User: The target is vertebrate glycoprotein hormone alpha-2: MPMAPRVLLLCLLGLAVTEGHSPETAIPGCHLHPFNVTVRSDRLGTCQGSHVAQACVGHCESSAFPSRYSVLVASGYRHNITSSSQCCTISSLRKVRVWLQCVGNQRGELEIFTARACQCDMCRFSRY

The starting design is an 80-residue minibinder: HEGKIYKVQLVKITFEDDPEFEFWIILYNKDGKYRVIYNKERQQEFIKRILENGGKTTSDVDELELTEKELEELVKKYIQ

Here is the predicted structure of the unmutated complex.
Amino acid sequence: MPMAPRVLLLCLLGLAVTEGHSPETAIPGCHLHPFNVTVRSDRLGTCQGSHVAQACVGHCESSAFPSRYSVLVASGYRHNITSSSQCCTISSLRKVRVWLQCVGNQRGELEIFTARACQCDMCRFSRY
Amino acid sequence: HEGKIYKVQLVKITFEDDPEFEFWIILYNKDGKYRVIYNKERQQEFIKRILENGGKTTSDVDELELTEKELEELVKKYIQ
Repeated sequence: MPMAPRVLLLCLLGLAVTEGHSPETAIPGCHLHPFNVTVRSDRLGTCQGSHVAQACVGHCESSAFPSRYSVLVASGYRHNITSSSQCCTISSLRKVRVWLQCVGNQRGELEIFTARACQCDMCRFSRY
Repeated sequence: HEGKIYKVQLVKITFEDDPEFEFWIILYNKDGKYRVIYNKERQQEFIKRILENGGKTTSDVDELELTEKELEELVKKYIQ
């Protein structure tokens, strides 16, 4: 049973597509880390392969400061501390073609995205 | 404008040695820009487990075509 090669975009591991920030990597403790993944095509569940992907790992600085007077007044003096936090996130992606072994001695091809660079950015479940 | 259909990838990541842990990612293209939605606390837990175990992971991908309202409902359902 022949299966045609398929190209499918996969988002690996907490990828966030962000606009290109500075090419500088001056963010301490936030860096690329390799990990092993078995990628499956969930459409038919018939192809899979083991590959090495990249994730952004590390610590980012968080800050807290006294609230400005306008914030204090607006909040009825309940927000005397203003805080911000950052998370290690992906700043750019790289497209990688991976080979999968399929049922019937067929090979499939899948395009996945993996992290290419990391940055510290605000912690949100969506970056856009 | 209503009625736009997005091509969306819903991704579930599990560990072979702990398949009860699930990490969900939603990926879609909007206006030529690729966007990714995930829970950052779950992502941090996923990273912690990779660092501790180097464990083998499995990524299951489901492709969907959704309206914007359906995409919002998908996010509420899977991104916790």

Where do they meet?

Model: The binder's fourth strand pairs with the target strand around T38 and R40. Its helix covers target H33, F35 and V57 and reaches C87 and M122, while its third strand meets F113. All structures and binding effects discussed here are predicted by computer, not measured in a laboratory.

User: What does T58I do?

Model: Binder T58, on the fourth strand, rests against target R40. With isoleucine, predicted affinity rises sharply, and this becomes the working design. I58 still meets R40, and neighboring binder T57 trades a hydrogen bond to target N36 for contact with V37. Isoleucine favors strands and may better cover the hydrocarbon part of arginine.

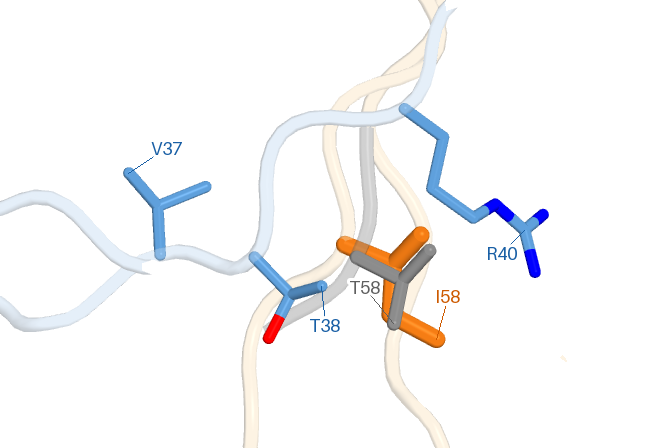
T58I, with the old side chain gray, the new one orange, and target V37, T38 and R40 blue. These views use one predicted model apiece and draw its polar contacts as dashes; some don't hold up in repeat predictions, and the text doesn't count them.

User: What about K40L/Q43F, in the helix?

Model: Binder K40 touches target T89, forms a salt bridge with D121 and hydrogen-bonds to the M122 backbone, while Q43 bonds to the target's C56 backbone. The pair is predicted to weaken binding greatly. L40 lies against C87 and C123, and F43 only grazes C56 and C88. Neither side chain can hydrogen-bond, which may matter beside exposed backbone, though their effects cannot be separated.

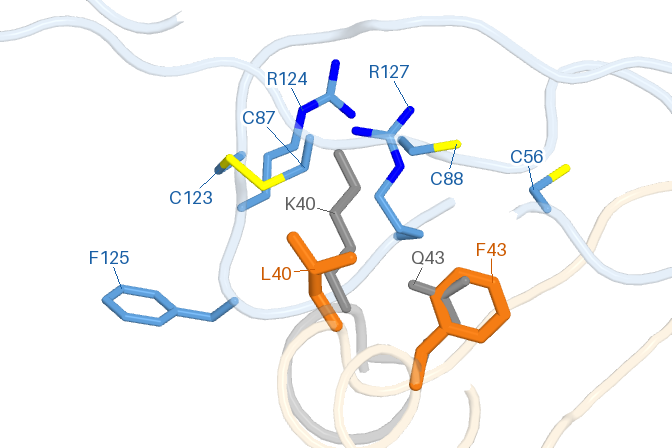
K40L/Q43F beside target C56, C87, C88 and C123.

User: And I58L/D60R?

Model: Both binder residues touch target R40, D60 through a salt bridge. The modelled interface deteriorates badly, leaving no reliable placement for the binder. Repulsion between the two arginines is a plausible cause, although leucine may contribute.

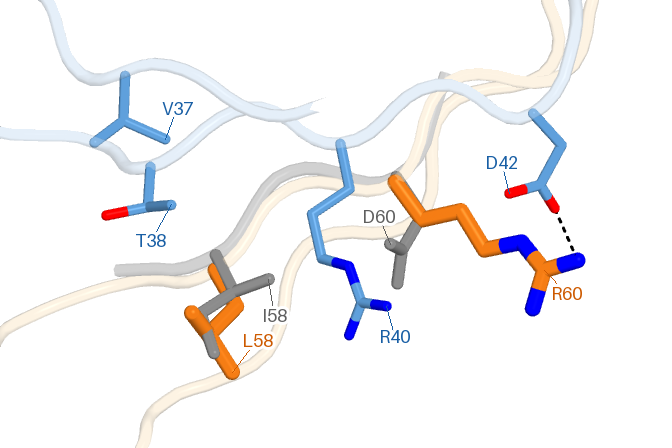
I58L/D60R with target V37, T38, R40 and D42.

User: How does Q9V/I58N fare?

Model: Q9, on the binder's first strand, bonds to the target's E111 backbone and touches F113, while I58 covers R40. Predicted affinity falls steeply. No dependable pose emerges, so I can only infer that losing a hydrogen bond, a nonpolar contact or both is costly.

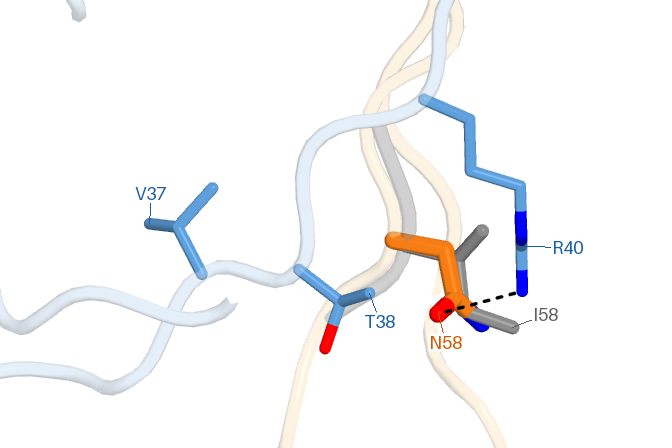
I58N near target V37, T38 and R40.

User: What happens with K40I/L51N?

Model: Binder K40 reaches target T89, D121 and M122, and L51, farther along the helix, covers H33 and V57. Together the mutations are predicted to impair binding severely, and the binder's position becomes uncertain. Disturbing both ends of the helix's footprint may be responsible.

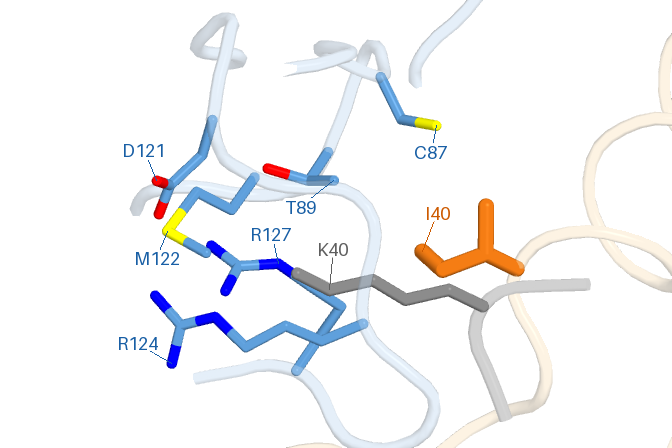
K40I among target C87, T89, D121 and M122.

User: Does S59A matter?

Model: Binder S59 pairs with target T38 and R40 through its backbone. Predicted affinity is about unchanged, so the working design still carries only T58I. Alanine keeps those bonds, suggesting that the hydroxyl is dispensable. Binder Y38 loses its hydrogen bond to target I90 at no evident cost.

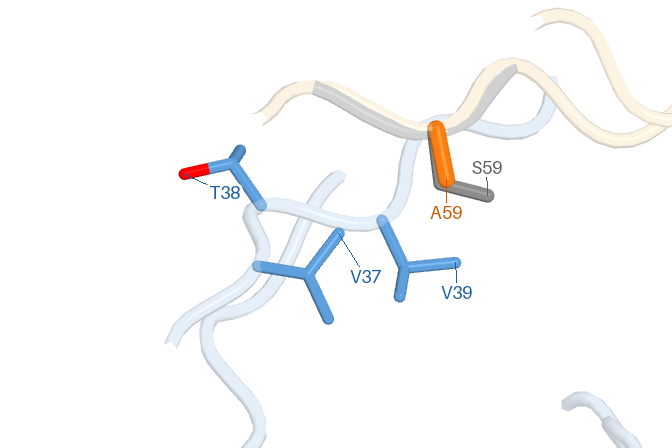
S59A alongside target V37, T38 and V39.

User: And its neighbor, D60A?

Model: Binder D60 lies against target R40 and pairs with its charge. Alanine is predicted to weaken binding greatly. It scarcely reaches R40, and binder T57 slips off target V37. Since this is a single mutation, it points to the salt bridge as important.

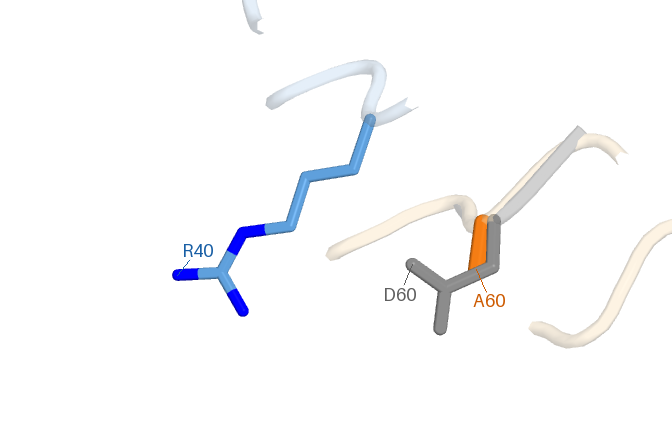
D60A opposite target R40.

User: What comes of V36E/I50A?

Model: V36, on the binder's third strand, contacts target L93, and I50, in the helix, contacts F35. Predicted affinity falls sharply, with no trustworthy pose. A charge beside leucine and a smaller side chain over phenylalanine could each undermine hydrophobic packing.

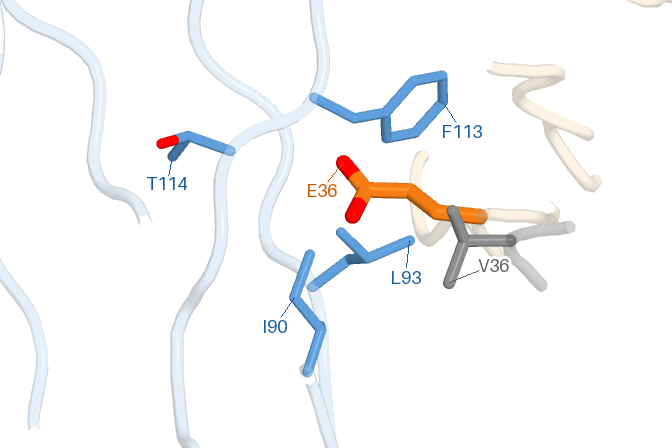
V36E laid onto the working design's pose, with target I90, L93 and F113.

User: How about Y38F/K48G?

Model: Binder Y38, in a loop, hydrogen-bonds to the target's I90 backbone, while K48 in the helix has no consistent partner. The modelled interface deteriorates markedly. The binder shifts, F38 just brushes T89, and contacts with target L93 and L110 are lost. The missing hydroxyl may contribute, but that bond also disappears harmlessly with S59A, so glycine loosening the helix is another candidate.

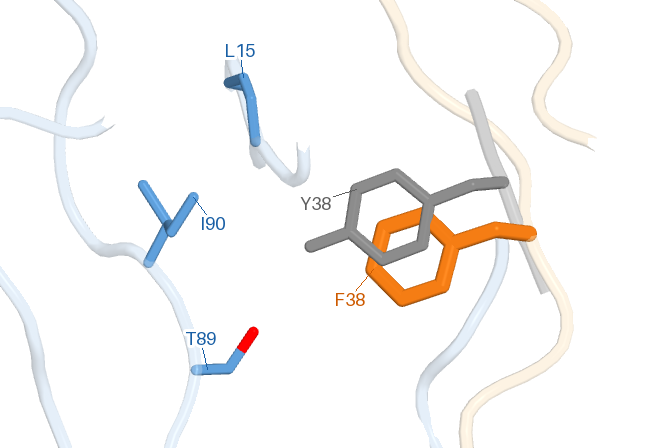
Y38F near target T89 and I90.

User: What does E41F/V61I give?

Model: Binder E41, in the helix, makes no lasting contact, while V61 pairs with the target's R40 backbone and touches L110. This design is predicted to impair binding, though less drastically. I61 keeps those contacts and adds target V39 and I112, and F41 skims C123. The added contacts do not explain the loss, but a largely exposed phenylalanine might.

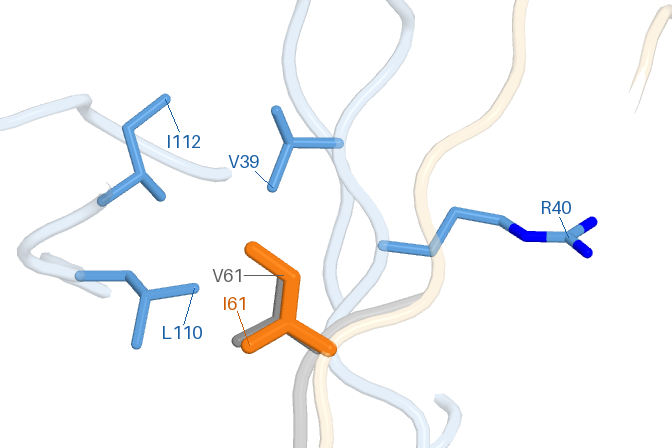
V61I with target V39, R40, L110 and I112.

User: And R35L?

Model: R35, on the binder's third strand, only grazes target L93. Predicted affinity falls a long way. Leucine grazes it too, but binder L27, Y38 and K40 lose contacts with target L93, I90 and T89, respectively. The effect seems indirect, perhaps through the binder's own fold.

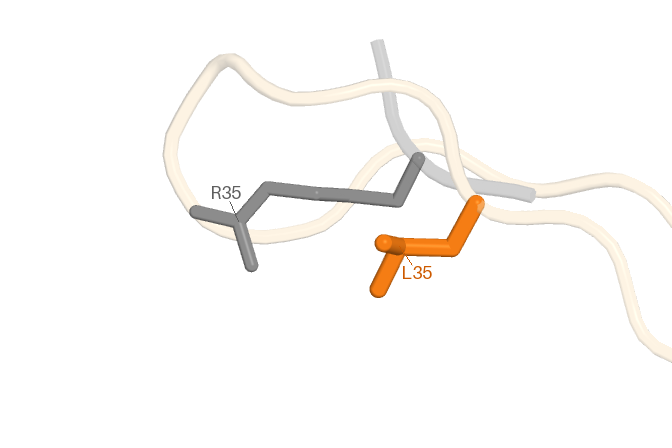
R35L, with no target residue close enough to draw.

User: What about I47G/S59A?

Model: I47, in the binder's helix, sits against target V57, and S59 pairs with T38 and R40. The modelled interface improves, and both mutations join T58I in the working design. G47 hardly reaches V57, A59 keeps the pairing, and binder Y34 gains a hydrogen bond to target K95. Because S59A alone is neutral, I47G or the combination probably matters, perhaps by letting the binder settle differently.

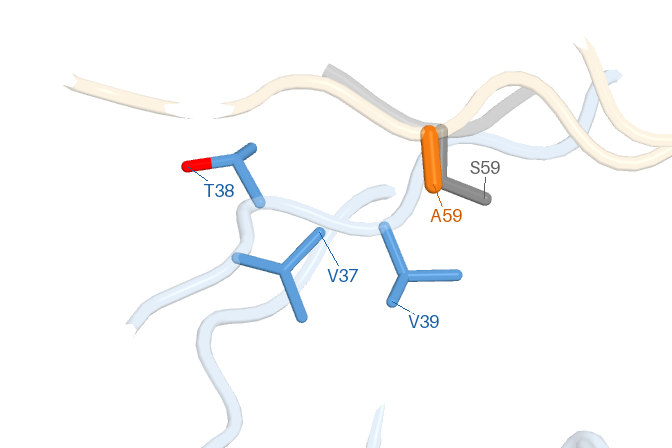
S59A across from target V37, T38 and V39.

User: How does I13Y/I25Q compare?

Model: Neither isoleucine, on the binder's first and second strands, consistently touches the target. The pair is predicted to strengthen binding and enters the working design. Y13 meets target F35 and Q25 brushes I90. Binder Y34 and V36 gain contacts with R94 and I90, respectively, though a few others go, including the K95 hydrogen bond. Aromatic packing on F35 is a plausible reason, but neither mutation is tested alone.

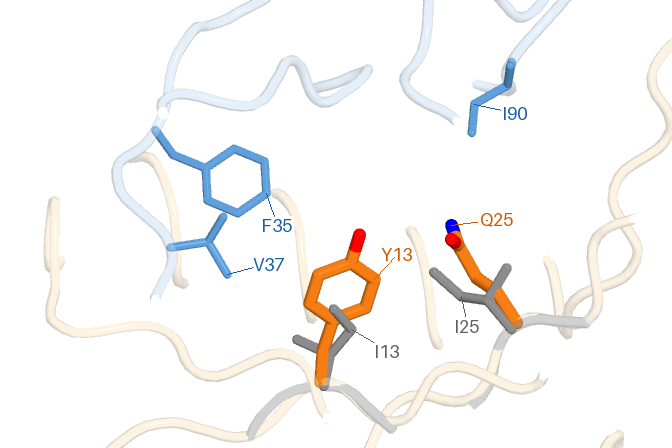
I13Y/I25Q with target F35, V37 and I90.

User: What does Q43N change?

Model: Binder Q43 now hydrogen-bonds to the backbones of target C56 and C88. Predicted affinity holds roughly steady, and glutamine stays. Asparagine makes both bonds, so either amide seems to serve, although binder Q44 loses its own bond to C88.

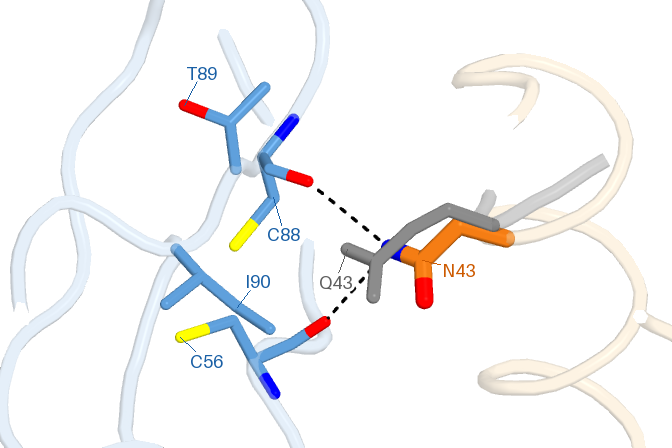
Q43N beside target C56 and C88.

User: And K40E/I58Y?

Model: Binder K40 touches target C87, T89 and C123 and bonds to D121 and M122, while I58 rests on R40. The modelled interface is about as good as before, so neither mutation is kept. E40 contacts C123 and R124 and bonds to the R124 backbone, while Y58 spans T38 and R40. These contacts may offset the lost salt bridge, so lysine appears replaceable in this setting.

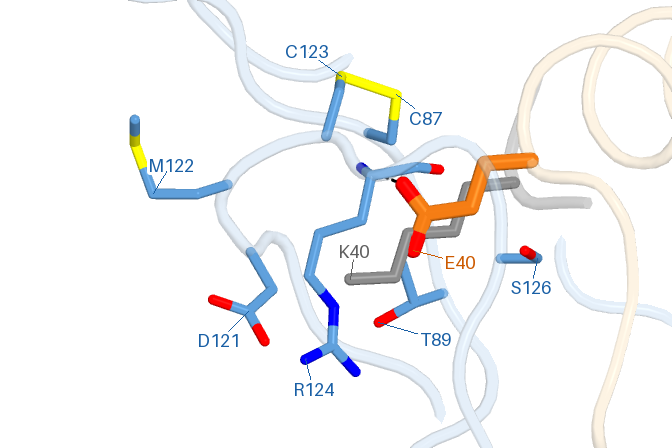
K40E among target D121, M122, C123 and R124.

User: What about L51I?

Model: Binder L51 covers target H33 and V57. Predicted binding barely moves, and leucine remains. Isoleucine reaches the same residues, suggesting that this patch accepts either branched nonpolar shape.

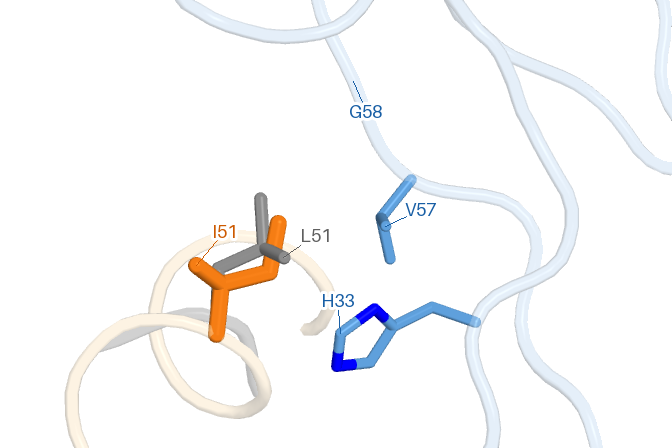
L51I near target H33, V57 and G58.

User: Which design comes out best overall?

Model: The one carrying I13Y/I25Q/I47G/T58I/S59A, whose predicted affinity is far above that of the start: HEGKIYKVQLVKYTFEDDPEFEFWQILYNKDGKYRVIYNKERQQEFGKRILENGGKTIADVDELELTEKELEELVKKYIQ

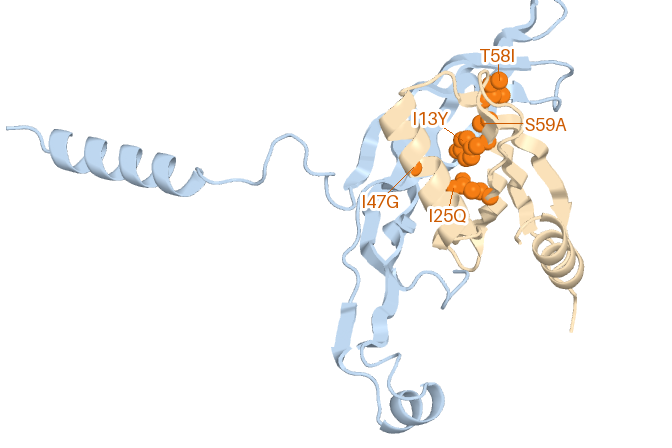
The whole final complex, with the target pale blue, the binder pale orange, and side chains that differ from the start as orange spheres.

User: So what does this target want from a binder?

Model: The predictions favor a strand at binder positions 57 to 61 that pairs with the backbone of target T38 and R40. Isoleucine at 58 and aspartate at 60 suit R40, and either serine or alanine fits at 59. Nonpolar and aromatic side chains cover the hydrophobic patches: binder Y13, F46 and I50 on target F35, leucine or isoleucine at 51 on H33 and V57, and binder L27, Y34 and V36 around L93. Near the target's cysteines, they favor an amide at binder position 43 and a charged, hydrogen-bonding side chain at 40.

They argue against replacing binder D60 or R35, even though R35 hardly meets the target. On the less certain evidence of paired mutations, they also disfavor nonpolar residues at 40, 41 and 43, a charge at 36, asparagine at 51 or 58, and Y38F combined with K48G.